# Side-chain substitutions in a minibinder against a cyanobacterial CheW-like domain

The site on this CheW-like domain-containing protein from Cyanophyceae poses a problem of mixed chemistry. Its strands and loops present aliphatic, aromatic and proline side chains alongside arginine, histidine and glutamine. A helical, 64-residue binder must cover the nonpolar surface without stranding the polar groups. All structures and binding effects here are computed, not measured, and may be mistaken.

Target sequence: MVLKTRRRRQPQPVVMEQFLTFLIRQEQFAVPMAQANRVIPLPPIYGDRSRRGVGLVNHGDREILVIEIGRCLFAEPLSAAETEKLKFLLILQPDLAGEWLGFPLVDPPIIERVPQDHIHPIPKNYLHWGNIHHVSSLMVSSTNDPNLPPIFIVDVPQVLASLKTL

Starting binder: MLTEEEKYEEFLEYLKENDPDFYDFFEGVKENADTEEGKKLLKVFLELFNEQKEEYFKEKEKEQ

Co-folded model of the target and the binder:
């Protein structure tokens, strides 16, 4: 009895990554969960008089720079109709300079847990498709269905850099 | 044997130690649930929380 062969019943854990995903114009985007702080209802935005897609909100004791992320990703402003639908704010962890950022969204983001092998380089033709900017060279495949569109990973440092070169 | 309330609290403690990013995110959503948008956020993330809670207790029972 003591020498009974033990059958292995648990596979090795698959390395899983967590993302927050959201839709802008028909494309799916993601931010790694570790780069996110929280999501809240969109507070009133101040200082957006230039209509350059940058404003400020207050949340608690902190001031958050609100980036119209669709403007950055598609290199053109959102329409007034699109802007009116923004109802949520995804607040990111502060950058190395301590700056707080937020992305306004139409709908709540979705938490996706994906196996690490679903994260792979963007095919060359995808980068030309839809004229998308400021995304990582890596993307997330949609689960186990290769017919679903990919999920682009936002490159937050690139977004920040684009604002500083106004 | 455990009540639903006891299961909730146990899983919440598990998250705090083993998935602190989700724990903090979920706590933040609960703090802002006083508006219609905040309630929509809570509904979305509570559904995910409960799904993960069910998975946790299923795995825990297999270890027994």

Every substitution is in the binder. Each mutant is built from and compared with the reference, the best design up to that point.

## 1. p.Phe45Leu

Phe45, in the binder's third helix, packs against target Val39 and Ile111. Predicted affinity decreases with leucine, and no reliable pose emerges. Leucine is still hydrophobic, but probably lacks the breadth to span these strand residues.

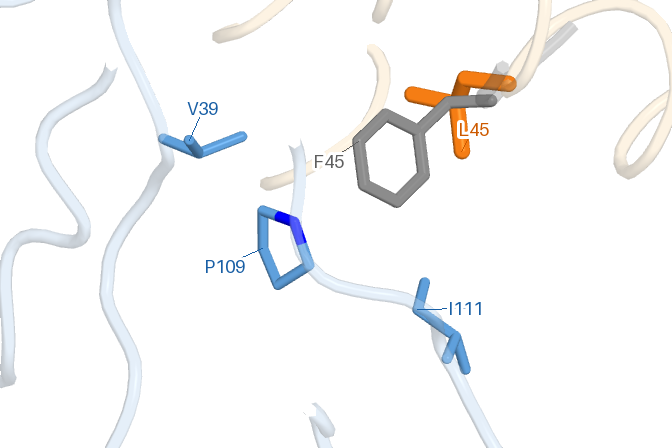
p.Phe45Leu near target Val39, Pro109 and Ile111, with the old side chain gray, the new one orange and target residues blue. Throughout, dashed lines are the polar contacts of just the one model drawn; the description keeps to bonds found in a majority of the models.

## 2. p.Phe22Met

In the second helix, binder Phe22 rests on target Ile111. This mutant shows a decrease in predicted affinity. Its placement is uncertain, and a flexible methionine may be a poor replacement for a flat, rigid ring.

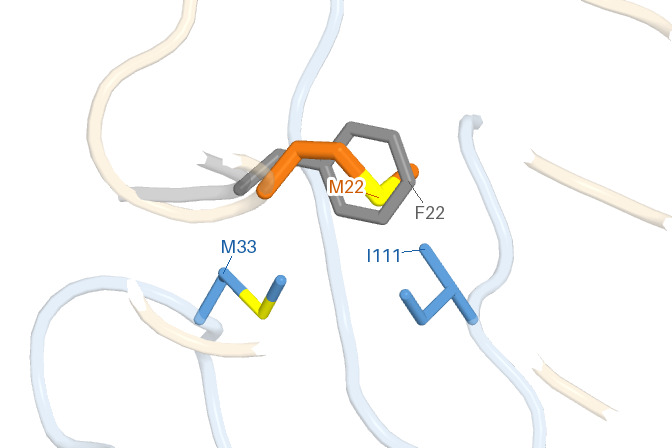
p.Phe22Met with target Met33 and Ile111.

## 3. p.Glu31Lys

Glu31 of the second helix forms a salt bridge with target Arg38. Reversing its charge lowers predicted affinity. The complex is not modelled with confidence, but lysine would be expected to repel the arginine that glutamate attracts.

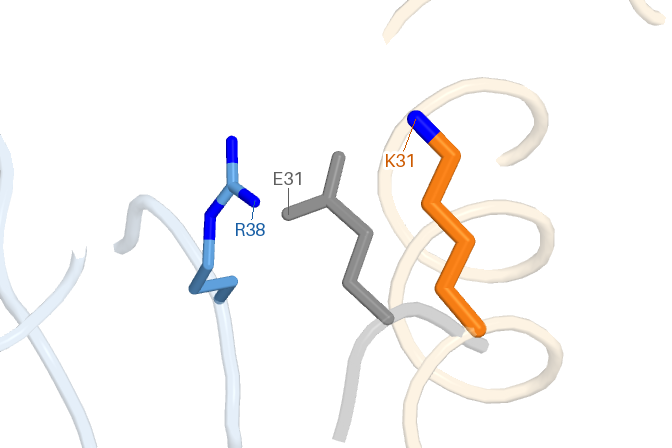
p.Glu31Lys beside target Arg38.

## 4. p.Asp19Gly

Asp19, in the loop before the second helix, hydrogen-bonds to target Gln18. Predicted affinity decreases sharply, leaving no dependable pose. Glycine has no side chain to make this bond and may also loosen the loop.

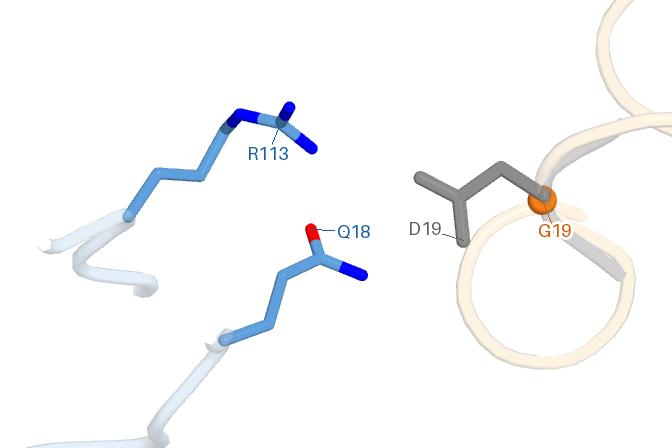
p.Asp19Gly with target Gln18 and Arg113.

## 5. p.Asn32Glu

Binder Asn32 lies in the second helix against target Ile40. Predicted affinity increases, and the mutant becomes the reference.

Glu32 keeps the Ile40 contact, packs against target Arg38 and His59, and forms a salt bridge to the former and a hydrogen bond to the latter. Its extra length and negative charge plausibly explain the gain. The pose also shifts: binder Asp21 meets target Ala34, binder Glu37 and Lys40 leave target Phe88, and Lys40 loses its salt bridge to target Asp107.

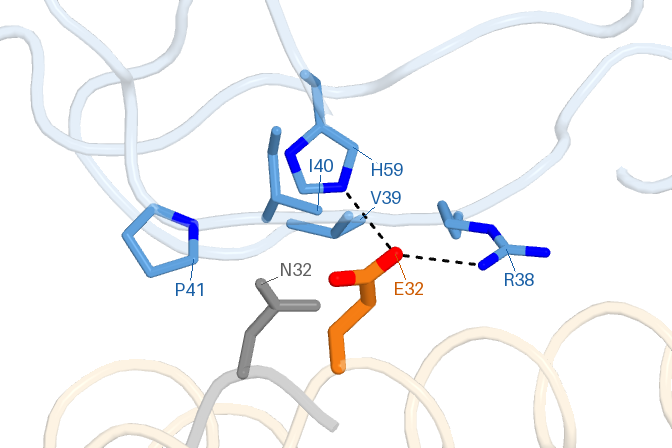
p.Asn32Glu among target Arg38, Ile40, Pro41 and His59.

## 6. p.Phe45Leu

In the shifted pose, binder Phe45 touches target Pro109 as well as Val39 and Ile111. Leucine now causes a large decrease in predicted affinity, again without a trustworthy pose. The same direction in both backgrounds suggests that the ring fills space leucine cannot.

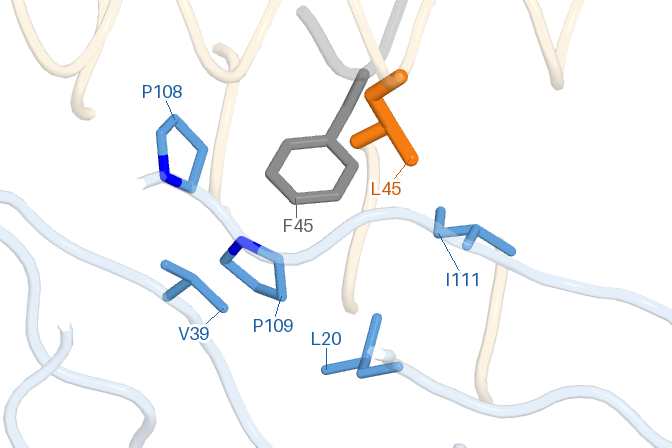
p.Phe45Leu with target Leu20, Val39, Pro109 and Ile111.

## 7. p.Tyr14Leu

Tyr14, in the first helix, has no persistent contact with the target. Predicted affinity decreases, and the binder cannot be placed reliably. Interface contacts do not explain this; the tyrosine may support the binder's own fold.

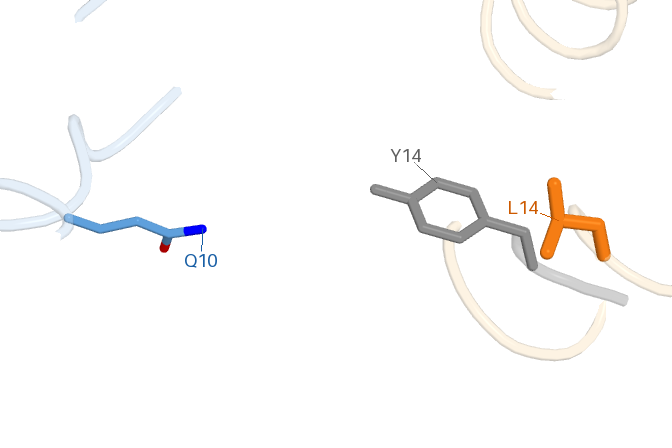
p.Tyr14Leu with target Gln10.

## 8. p.Leu41Met

From the third helix, Leu41 contacts target Val39, Ile40, Pro41, Phe88 and Pro108. Methionine brings a steep fall in predicted affinity. No confident arrangement is found, and the longer, unbranched chain may fit this nonpolar patch poorly.

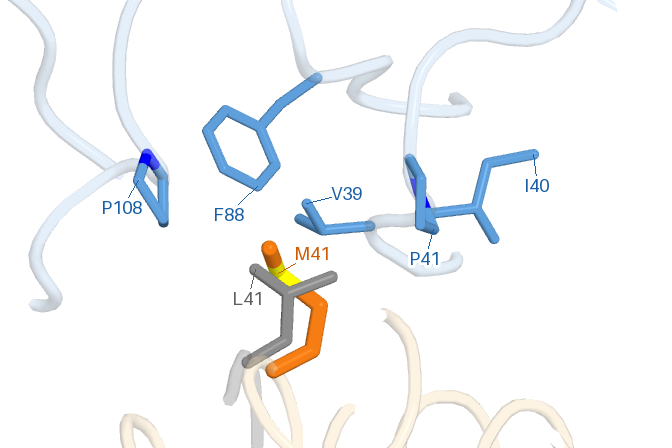
p.Leu41Met amid target Val39, Ile40, Pro41, Phe88 and Pro108.

## 9. p.Leu46Glu

Leu46 belongs to the third helix and makes no steady target contact. Predicted affinity increases, so the substitution is carried forward. Glu46 has no lasting contact either, leaving the cause unresolved. It might suit a solvent-facing position better, or add distant attraction to the target's basic residues.

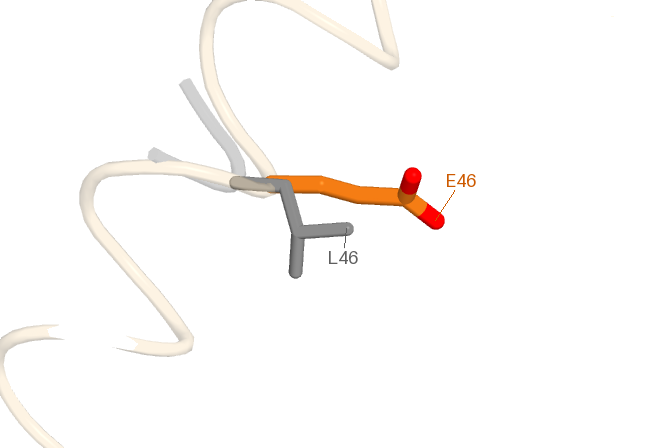
p.Leu46Glu, with no target residue close enough to draw.

## 10. p.Phe22His + p.Gly28Tyr

Both positions are in the second helix, where Phe22 packs on target Ile111 and Gly28 only grazes target Arg38. Together the substitutions greatly decrease predicted affinity.

The binder adopts a different pose, with His22 against target Arg38 and Tyr28 making no steady contact. A more polar ring at position 22, new bulk at position 28, or both could be responsible.

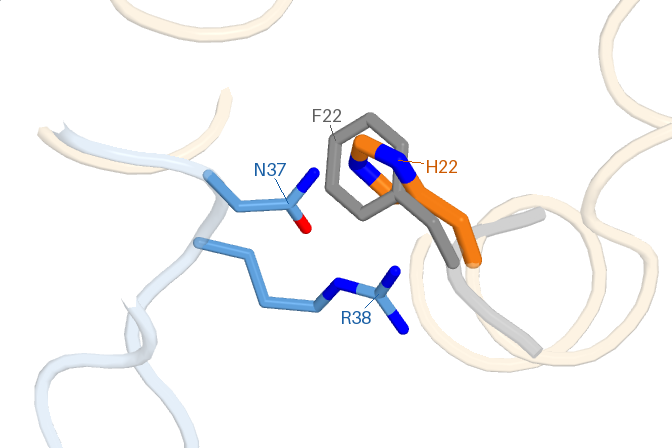
p.Phe22His with target Asn37 and Arg38.

## 11. p.Leu41Val + p.Gln52Lys

Leu41 occupies the patch around target Val39 and Phe88, while Gln52, farther along the third helix, hydrogen-bonds to target Arg113. Predicted affinity is essentially unchanged, and the reference stands.

Val41 retains target Val39, Pro41 and Phe88 but loses Ile40 and Pro108, and binder Val44 picks up Pro108. Lys52 hydrogen-bonds to target Gln18 but brings a like charge near Arg113, whose salt bridge with binder Asp19 disappears. Gains and losses may cancel, with a short, branched residue apparently tolerable at position 41.

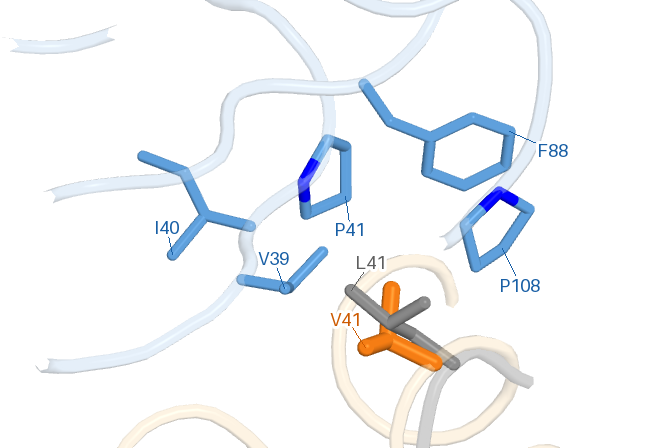
p.Leu41Val with target Val39, Ile40, Pro41, Phe88 and Pro108.

## 12. p.Phe25Gln + p.Gly28Trp

Phe25, in the second helix, covers target Leu20, Met33, Ala36, Asn37, Arg38, Val39 and Ile111; Gly28 merely brushes Arg38. Predicted affinity decreases markedly, and no pose is convincing. Glutamine puts a polar group on a largely nonpolar surface and tryptophan may crowd the interface, but their effects cannot be separated.

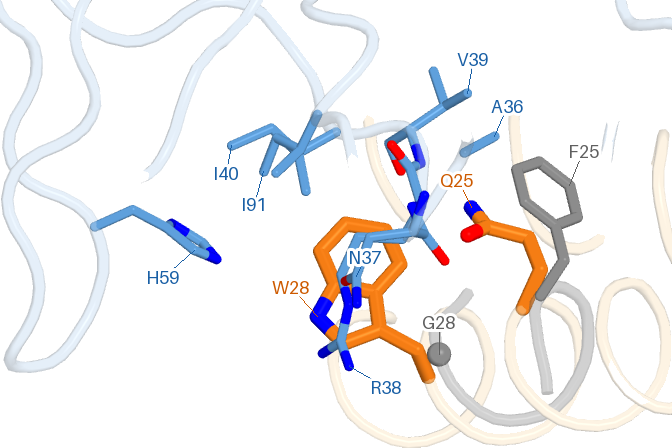
p.Phe25Gln + p.Gly28Trp near target Ala36, Asn37, Arg38, Val39 and Ile40.

## 13. p.Glu37Phe

Glu37 of the third helix packs against target Pro41. A large decrease in predicted affinity follows, with no reliable pose. The ring may be too bulky here, or the lost charge may matter near target Lys87.

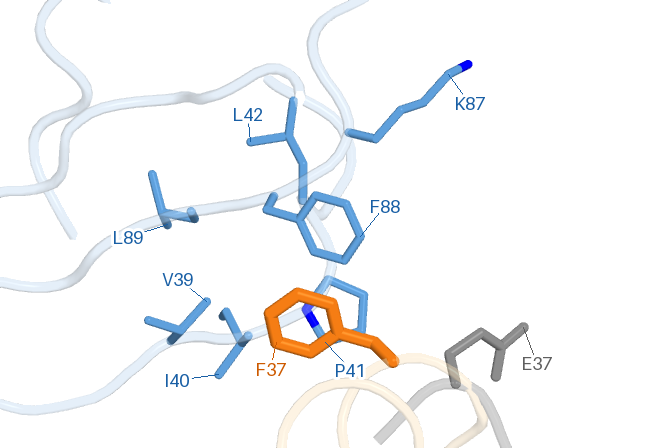
p.Glu37Phe with target Pro41, Lys87 and Phe88.

## 14. p.Phe25Glu

Binder Phe25, which spreads across target Leu20, Met33, Val39 and their neighbours, is here replaced alone. Predicted affinity drops steeply.

In a different pose, Glu25 forms a salt bridge with target Arg38, and packs against and hydrogen-bonds to target His59. Burying a carboxylate on the original patch is probably costly, and the new polar contacts do not appear to compensate.

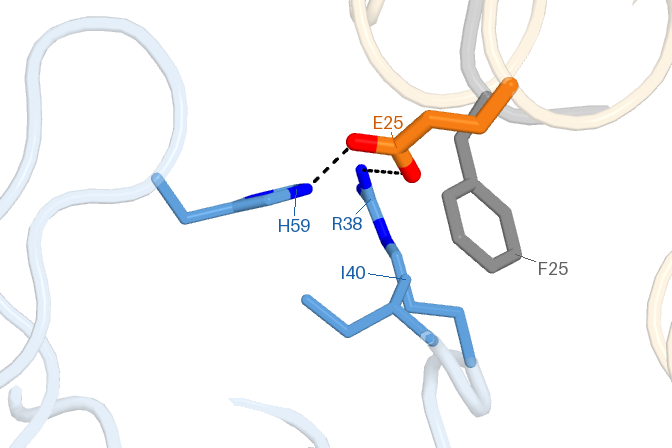
p.Phe25Glu with target Arg38, Ile40 and His59.

## 15. p.Asp21Phe

Near the start of the second helix, Asp21 touches target Met33 and Ala34. Phenylalanine strongly decreases predicted affinity, and the binder's placement becomes uncertain. Despite the nonpolar neighbours, there may be no room for a ring. Aspartate also tends to stabilize the first turn of a helix.

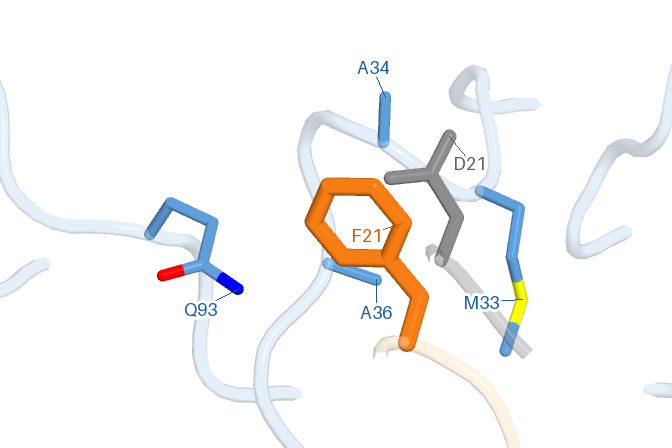
p.Asp21Phe with target Met33, Ala34, Ala36 and Gln93.

## 16. p.Leu48Tyr

Leu48, in the third helix, packs on target Ile111. With tyrosine, predicted affinity increases and the mutant takes over as the reference.

Tyr48 keeps Ile111, packs against target Arg113 and hydrogen-bonds to target Gln18. A ring tipped with a hydroxyl seems well matched to this boundary between nonpolar and polar surface. Binder Glu37, Val44 and Phe45 gain contacts with target Phe88, Pro108 and Leu20, respectively. Binder Asp19 loses its salt bridge to target Arg113, and binder Asp21 and Glu32 stop packing on target Met33 and Arg38, respectively.

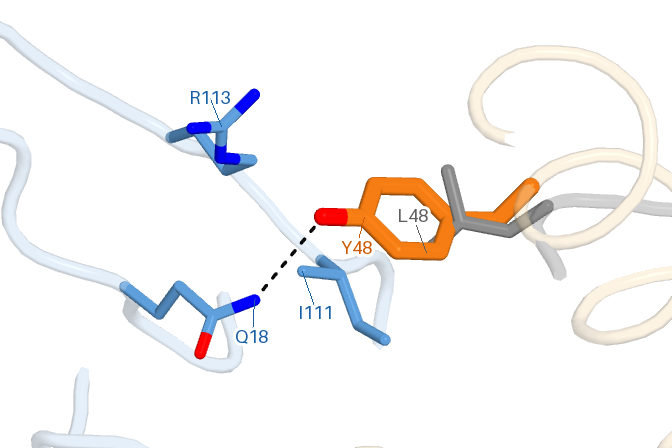
p.Leu48Tyr with target Gln18, Ile111 and Arg113.

## 17. p.Phe25Ile + p.Lys40Leu

Binder Phe25 covers target Leu20, Met33 and the stretch from Ala36 to Val39, while Lys40, in the third helix, touches target Pro108. Predicted affinity increases, and both substitutions enter the reference.

Ile25 contacts only target Met33 and Ala36, Leu40 stays on Pro108, and binder Phe45 loses target Pro109. The shrinking contacts do not explain the gain. Isoleucine keeps position 25 nonpolar and leucine may suit the proline better than lysine does, but neither is tested alone.

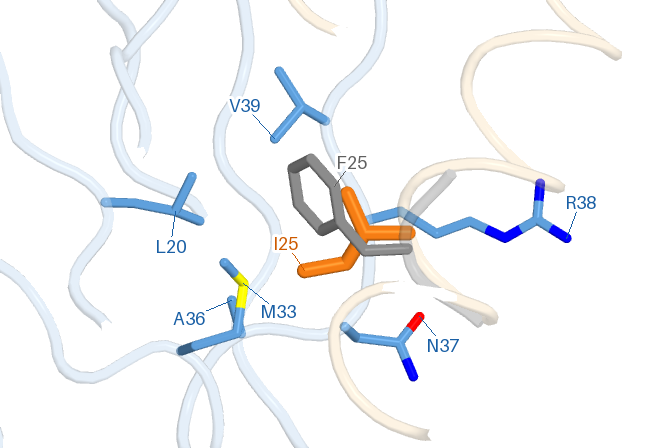
p.Phe25Ile with target Leu20, Met33, Ala36 and Val39.

## 18. p.Asn18Tyr + p.Asp19Asn

Asn18, at the end of the first helix, has no steady target contact, and Asp19 hydrogen-bonds to target Gln18. Predicted affinity stays about level, so the reference is kept.

Tyr18 finds no stable partner, Asn19 preserves the hydrogen bond, and binder Asp21 regains target Met33. Taken with p.Asp19Gly, this suggests that hydrogen bonding matters more than charge at position 19.

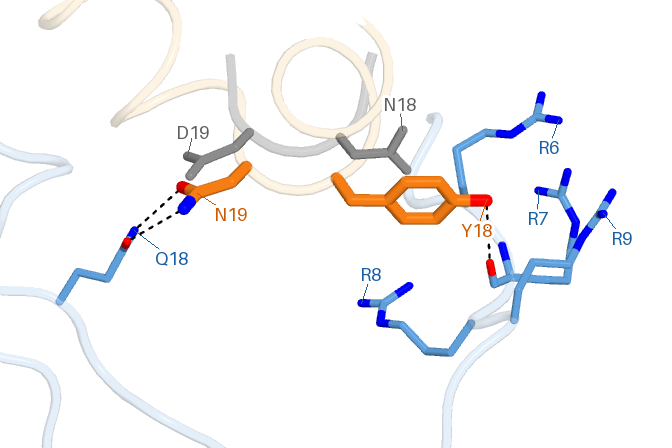
p.Asn18Tyr + p.Asp19Asn with target Gln18 and Arg6 through Arg9.

## The final design and what the target favors

The best design is mutant 17, carrying p.Phe25Ile + p.Asn32Glu + p.Lys40Leu + p.Leu46Glu + p.Leu48Tyr. Its predicted affinity is far above that of the starting binder, and its interface is modelled with confidence.

Final binder: MLTEEEKYEEFLEYLKENDPDFYDIFEGVKEEADTEEGKLLLKVFEEYFNEQKEEYFKEKEKEQ

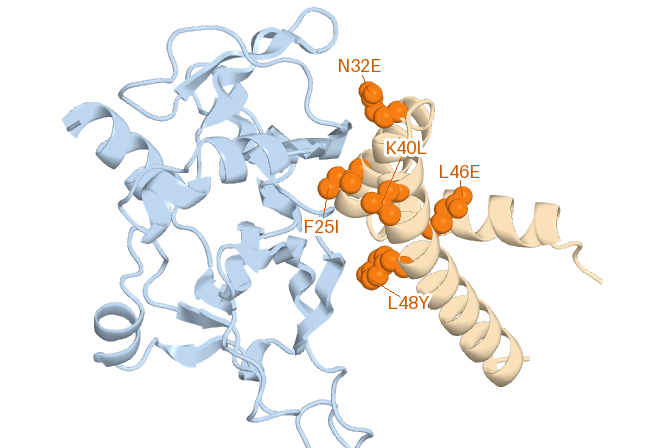
The final complex, with the target pale blue, the binder pale orange and side chains that differ from the start as orange spheres.

The predictions favor a nonpolar centre with closely matched shapes. Binder Phe22 and Phe45 place aromatic rings on target Ile111, and a branched aliphatic residue at position 41 covers target Val39, Pro41 and Phe88. Position 25 needs a hydrophobic, though not necessarily aromatic, side chain against target Met33 and Ala36. Binder Leu40 and Val44 cover target Pro108.

At the rim, they favor a hydrogen-bonding residue at binder position 19 for target Gln18, glutamate at 32 toward target His59, and tyrosine at 48 linking target Ile111, Arg113 and Gln18. Away from the interface, glutamate is preferred to leucine at 46.

Binder changes to avoid, on these predictions, are methionine at 22 or 41, leucine at 14 or 45, glycine at 19, lysine at 31, polar residues at 25, and phenylalanine in place of the acids at 21 and 37. Large rings at 28 are also suspect, although they appear only alongside other substitutions.